# A minibinder against a Bradyrhizobium I78 family protein

## The starting design and how it sits

The target is a peptidase inhibitor I78 family protein from Bradyrhizobium, possibly a single domain of it, and the binder has 84 residues. Nothing here is measured in a lab: structures and outcomes alike are computed.

Target: MLLVALLLAVPAQACDPDPCRRMIGKPFSAELAEEVRLIAGAKTVRPSGPGIPTSADVRGDRLNVLVDEKHIVVGFRCG

Starting design: PLYAVFIKDGKLYVARIDPETGDILKSIDLDIVLGVENLAAKVTEIKVDQEEGKAYLRVGNKLFIINIDFSDDDNLSLDFSIEQ

Folding the sequences together gives this model.
Amino acid sequence: MLLVALLLAVPAQACDPDPCRRMIGKPFSAELAEEVRLIAGAKTVRPSGPGIPTSADVRGDRLNVLVDEKHIVVGFRCG
Amino acid sequence: PLYAVFIKDGKLYVARIDPETGDILKSIDLDIVLGVENLAAKVTEIKVDQEEGKAYLRVGNKLFIINIDFSDDDNLSLDFSIEQ
């Protein structure tokens, strides 16, 4: 029972922000967002930063693209 | 909660609407969230699924699949993926 549940959980979820760090310094765009989503293995993506309404909910399969006030990428975080 | 997608001043927004008054409670400029300049001029199809809280936008050969979520009464959160 537990072994079967573990096997079913393993392949469904990944979000790894570390490979995305080479995109820091680039302007945010739809093309960048989809690229880093795929690199991180995330199901969805959103920008996060000044002037962008975001909720406090946490989703382990969502990539957050951290941006500054000019919408330049400054970091990445899953959540 | 009631969602709408609309154009104002040449920009495309998603909004949470008060179903009793029709007031816009919160709105988000989709150009900013999706990273697409002048999105309103580029979108060719819009669908909103109120029950699932999703919006679908066709832009050329891309389909934006947008999840609309608000985890509290004063916020409107979006995340998305793109299919081609």
């Amino acid at each position: 029972m537990l072994l079967v549940a573990l096997l079913l959980a393993v392949p469904a979820q990944a979000c790894d922000p570390d490979p995305c760090r080479r995109m820091i310094g680039k302007p945010f765009s739809a093309e960048l967002a989809e690229e880093v989503r795929l690199i991180a293995g995330a199901k969805t993506v959103r920008p996060s930063g000044p002037g962008i309404p975001t909720s406090a909910d946490v989703r382990g399969d969502r990539l957050n693209v951290l941006v500054d006030e000019k919408h330049i990428v400054v970091g990445f975080r899953c959540g | 909660p009631l969602y709408a997608v609309f154009i104002k001043d040449g920009k495309l927004y998603v909004a949470r609407i008060d179903p009793e008054t029709g007031d816009i409670l919160k709105s988000i400029d989709l150009d900013i969230v999706l990273g697409v300049e002048n999105l309103a001029a580029k979108v060719t199809e819009i669908k909103v699924d109120q029950e699932e809280g999703k919006a679908y936008l066709r832009v050329g050969n891309k389909l934006f699949i947008i999840n609309i979520d608000f985890s509290d009464d004063d916020n409107l959160s979006l995340d998305f993926s793109i299919e081609q």

The binder's strand 7 runs along the target. Its F80 hydrogen-bonds backbone to backbone with target V45, its D79 forms a salt bridge with target R62, and its I82 rests against target A30 and E34. From helix 1, binder I32 meets target I52 and H71, while the backbones of binder L34 and G35 bond to that of target A30.

Every swap is made in the binder, starting from the best design so far, called the reference.

## The end of strand 7

Carrying S to F at position 81, the binder improves in predicted binding. Both side chains lie against target R37, but a broad ring probably covers more of arginine's long, flat-tipped side chain than serine can. This design becomes the reference.

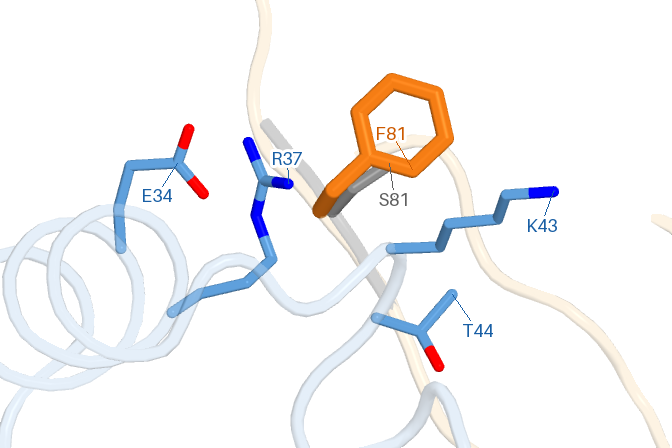
S to F at position 81 near target E34, R37, K43 and T44, with the old side chain gray, the new one orange and target residues blue. Each close-up shows one of several predicted models, with close polar atoms joined by dashes; the text counts only contacts that most of the models share.

With I to N at position 82, predicted affinity is far lower than the reference's. Isoleucine lies against target A30 and E34, and its backbone bonds to E34; the variant cannot be placed reliably on the target. A polar amide is probably a poor substitute for that hydrophobic contact.

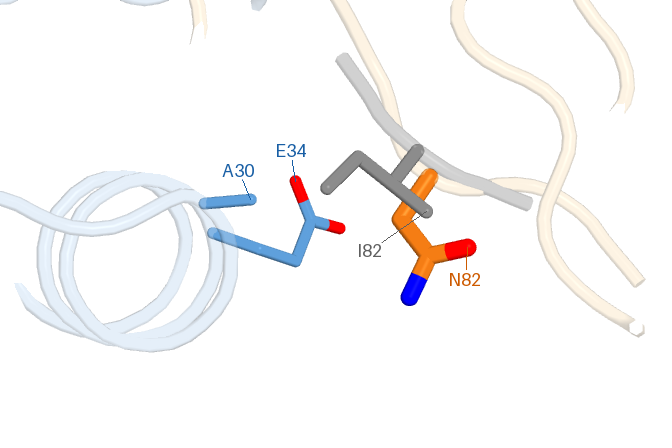
I to N at position 82, overlaid on the reference pose, with target A30 and E34.

In the design with F to T at position 81, the modelled interaction is greatly weakened. Threonine still touches target R37 and adds a hydrogen bond to it, but binder I82 loses its backbone bond to target E34. The new bond apparently cannot make up for losing the ring and unsettling the neighbouring residue.

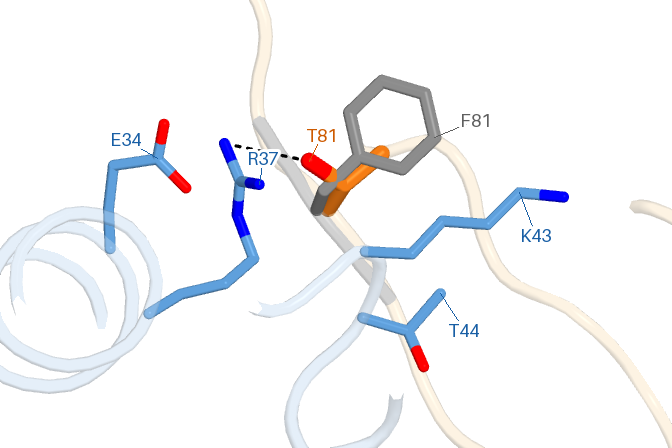
F to T at position 81, with target E34, R37, K43 and T44.

## Helix 1 and the strands around it

Swapping L to Y at position 34, D to N at 72 and D to P at 79 sharply reduces computed engagement. In the reference, these positions supply backbone bonding to target A30, a bond to the backbone of target A56 and the salt bridge to target R62, respectively. The variant has no dependable placement. Proline removes a charge and suits strands poorly, but its share of the loss is unknown.

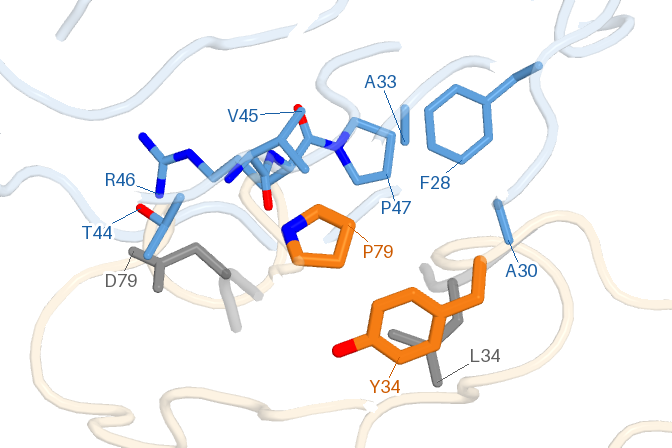
D to P at position 79 and L to Y at 34, overlaid on the reference pose, near target A30, T44 and R46.

If the binder takes on F to W at position 80, its binding is expected to be badly impaired. Phenylalanine nestles against target A33 and V45, whereas the tryptophan design finds no clear seat. The larger ring may crowd this spot and disturb the backbone pairing with V45.

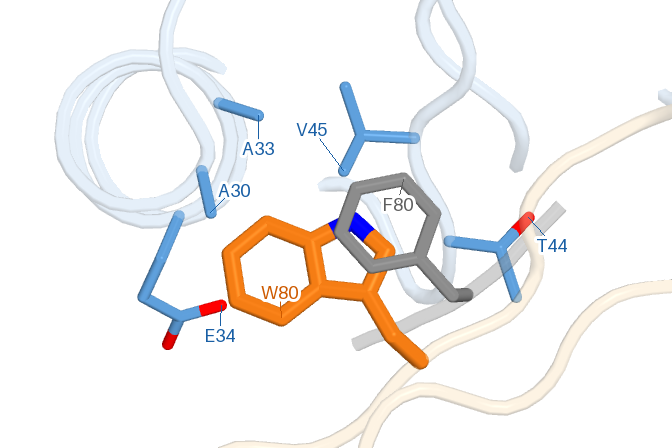
F to W at position 80, with target A30, A33, E34, T44 and V45.

Against a design with I to S at position 32, G to E at 35 and N to V at 67, the reference has a large predicted advantage. Binder I32 covers target I52 and H71, G35 bonds to the backbone of target A30, and N67 only grazes target T44. The variant's position is uncertain. Lost hydrophobic cover or a side chain crowding the glycine's place could be responsible, but the swaps are not separated.

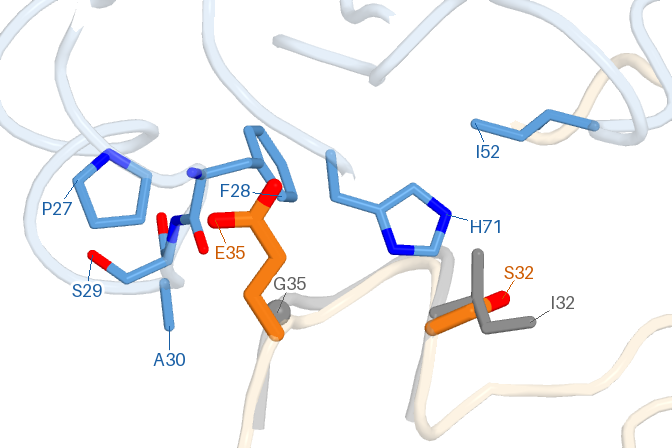
I to S at position 32 and G to E at 35, overlaid on the reference pose, near target A30, I52 and H71.

Carrying I to R at position 28, the binder is predicted to bind far less well. Isoleucine merely brushes target P53, and the arginine design has no settled position. So light a contact does not explain the loss, though a long, charged side chain might disturb the binder's own packing.

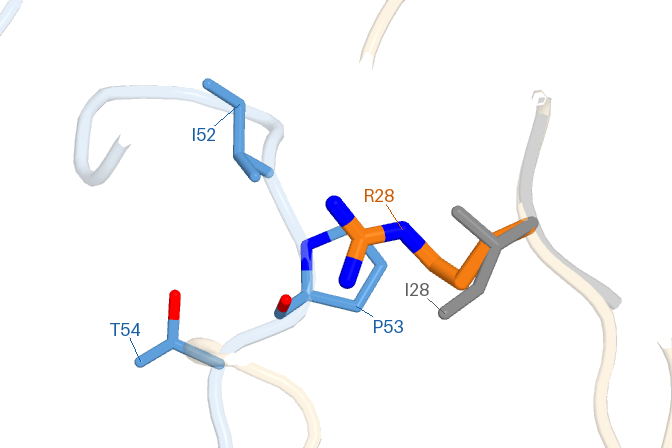
I to R at position 28, overlaid on the reference pose, with target I52, P53 and T54.

With F to R at position 64 and D to A at 72, computed affinity is much lower. Binder F64 rests on target A30 and D72 bonds to the backbone of target A56, while the variant yields no trustworthy contacts. Either a charge beside the small, nonpolar A30 or the loss of aspartate's hydrogen bond could matter.

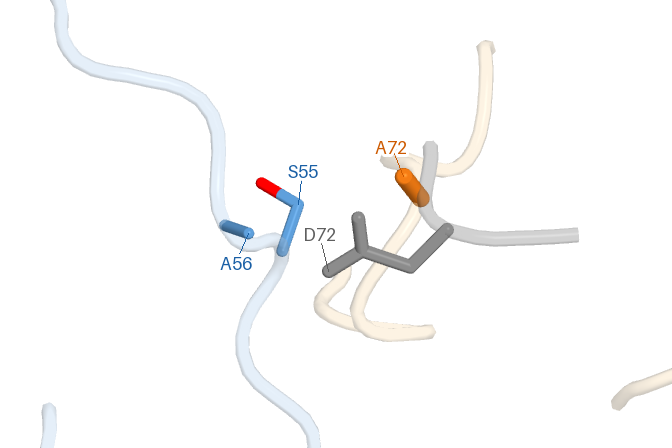
D to A at position 72, overlaid on the reference pose, with target S55 and A56.

## Along strands 6 and 7

In the design with F to A at position 80, the predicted interaction is severely weakened, and its geometry is unclear. A methyl group presumably leaves empty much of the space the ring fills against target A33 and V45.

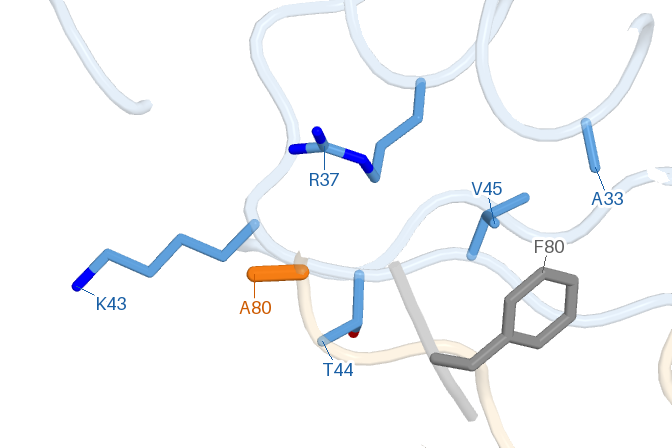
F to A at position 80, overlaid on the reference pose, near target A33, R37 and V45.

Swapping K to E at position 62 and F to W at 81 cuts modelled engagement steeply. In the reference, binder K62 just reaches target E31 and F81 covers target R37; the variant is not placed with any certainty. Glutamate could repel E31, or tryptophan could fit poorly beside R37.

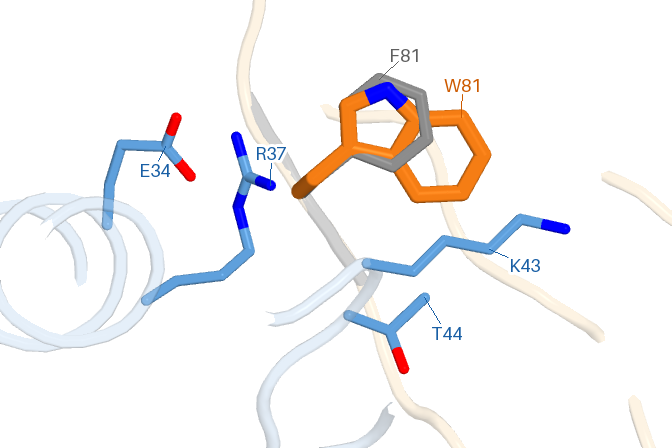
F to W at position 81, with target E34, R37, K43 and T44.

If the binder takes on D to T at position 79, its predicted binding suffers greatly. Aspartate lies among target T44, R46 and R62 and pairs with the charge of R62. The threonine design has no reliable arrangement, which suggests that this arginine-rich patch needs a negative partner.

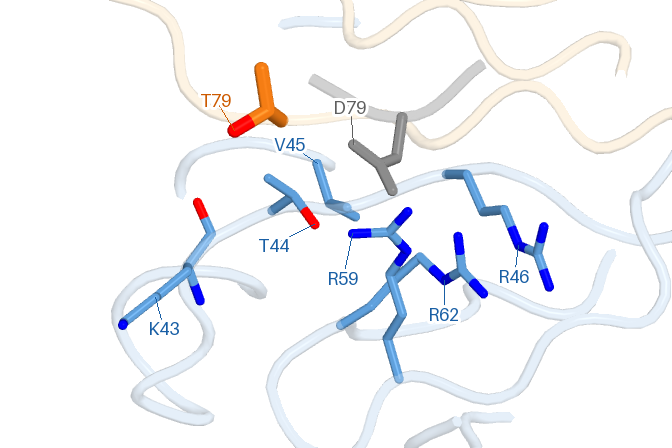
D to T at position 79, overlaid on the reference pose, near target T44, R46, R59 and R62.

A design with D to W at position 69, L to P at 76 and F to T at 80 trails the reference by a wide margin in predicted binding. Binder D69 sits near the like-charged target D57, L76 skims target P53, and F80 covers target A33 and V45. No convincing complex emerges. Losing the ring may be enough, although a strand proline and a bulky tryptophan could contribute.

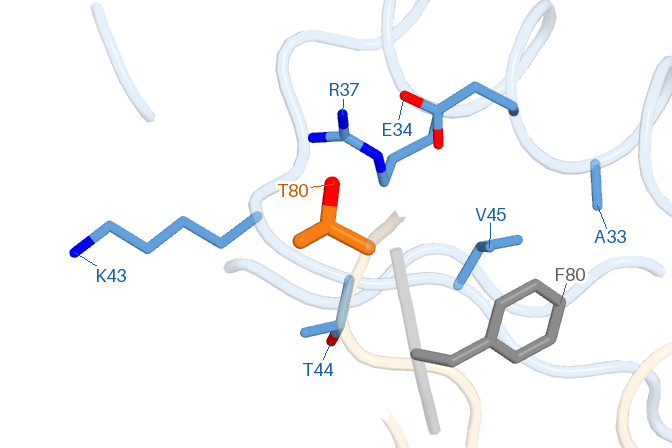
F to T at position 80, overlaid on the reference pose, near target A33, T44 and V45.

Carrying F to L at position 80, the binder is heavily impaired in computed binding, and where it sits is unresolved. Leucine is hydrophobic too, so the surface at target A33 and V45 seems to need phenylalanine's size and flat shape as well.

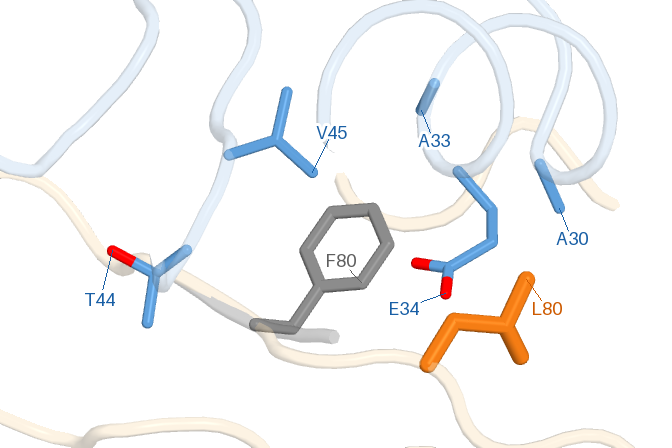
F to L at position 80, overlaid on the reference pose, near target A30, A33 and V45.

With D to E at position 69, L to T at 78 and F to I at 81, expected affinity is far lower. The design keeps a negative charge where the reference nears target D57, changes a residue that grazes target R46, and removes the ring from target R37. Its placement is doubtful. Isoleucine branches near the backbone like the threonine tried at 81, a possible shared drawback, but it is not tested alone.

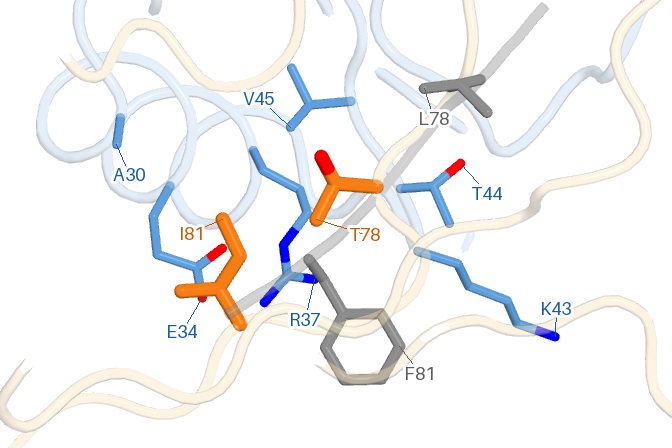
F to I at position 81 and L to T at 78, overlaid on the reference pose, near target R37, T44 and V45.

In the design with F to K at position 80, the modelled interaction is much weaker, with no well-defined complex. Lysine replaces the ring with a flexible, charged chain, probably a poor match for nonpolar target A33 and V45.

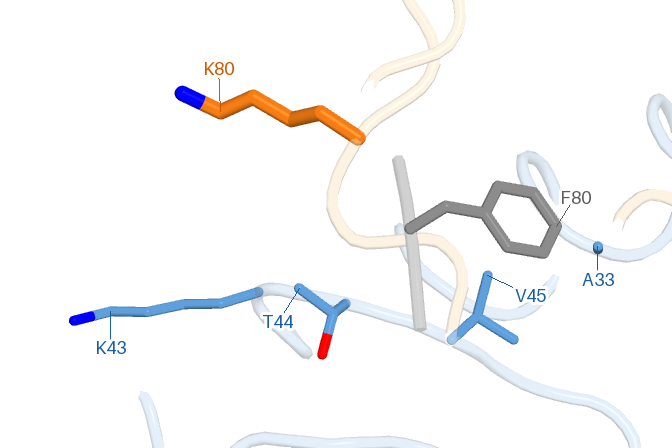
F to K at position 80, overlaid on the reference pose, with target A33, K43, T44 and V45.

## The binder's body and the interface rim

Swapping Y to F at position 3, A to E at 41 and V to Q at 48 improves predicted engagement. None of these positions keeps steady contact with the target before or after, so contacts do not explain the gain. An effect on the binder's own fold is possible. All three swaps pass into the reference.

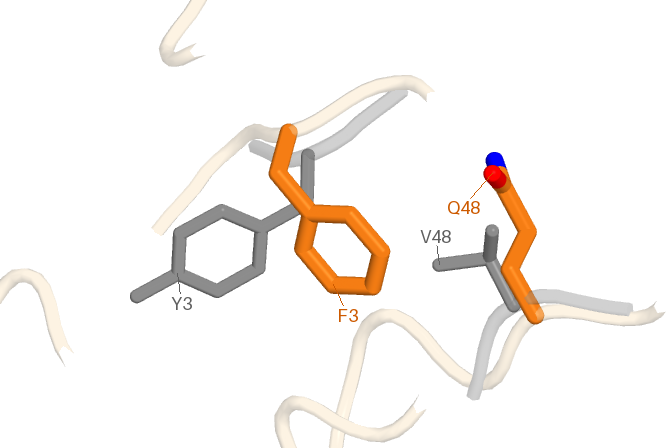
Y to F at position 3 and V to Q at 48, with no target residue close enough to draw.

If the binder takes on L to M at position 76, its binding is expected to stay about the same. Both side chains only brush target P53, so this looks like an even exchange of similar hydrophobic residues. The reference keeps leucine.

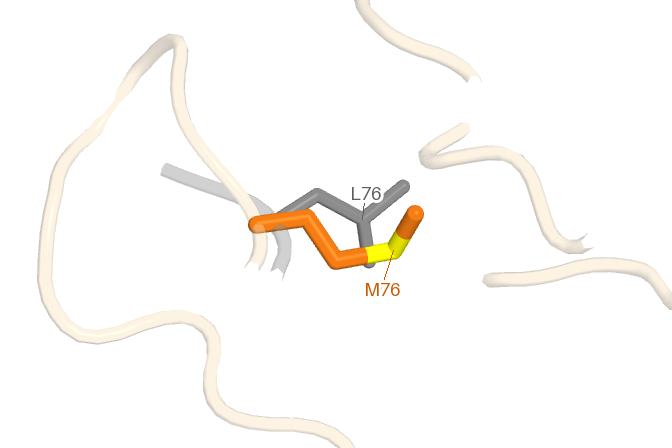
L to M at position 76, with no target residue close enough to draw.

A design with D to T at position 69 and N to G at 75 has the predicted advantage over the reference. Aspartate sits close to target D57, whereas neutral threonine lightly touches target S55 and D57. Glycine gives up asparagine's contact with S55. Relief of charge repulsion is a plausible cause, though neither swap is tested alone. Both are kept.

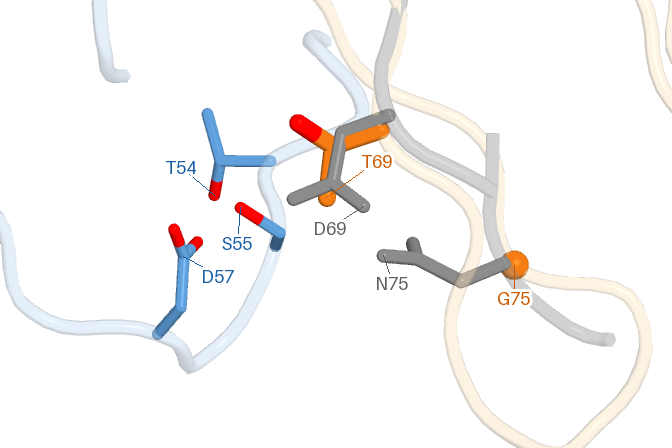
D to T at position 69 and N to G at 75, with target T54, S55 and D57.

## The resulting interface

The best design overall adds F3, E41, Q48, T69, G75 and F81 to the starting binder. Its predicted binding is far better than the start's, and its interface is modelled with confidence.

Final design: PLFAVFIKDGKLYVARIDPETGDILKSIDLDIVLGVENLAEKVTEIKQDQEEGKAYLRVGNKLFIINITFSDDDGLSLDFFIEQ

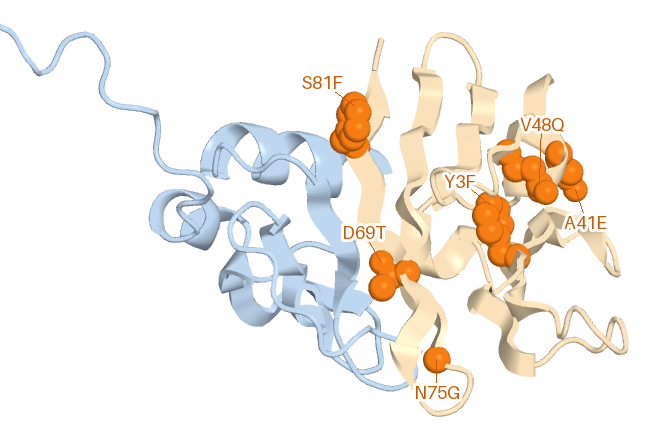
The whole final complex, with the target pale blue, the binder pale orange and side chains that differ from the start as orange spheres.

## What the target wants

The predictions favor a binder strand paired with target V45 and anchored by positions 79 to 82. They favor aspartate at 79 against target R62, phenylalanine at 80 against target A33 and V45, phenylalanine at 81 over target R37, and hydrophobic isoleucine at 82 against target A30 and E34. Position 80 appears especially strict, since larger, smaller, aliphatic and charged replacements all fare far worse.

Around that strand, the favored design keeps binder I28 on target P53, I32 on target I52 and H71, V33 on target P47, and S77 hydrogen-bonded to target S55. Binder L34, G35 and F64 gather at target A30. Of these supporting positions, only 28 is tested alone.

The predictions argue against arginine at 28, threonine at 79 or 81, and asparagine at 82. More tentatively, they favor a small neutral residue at 69 over a negative charge beside target D57.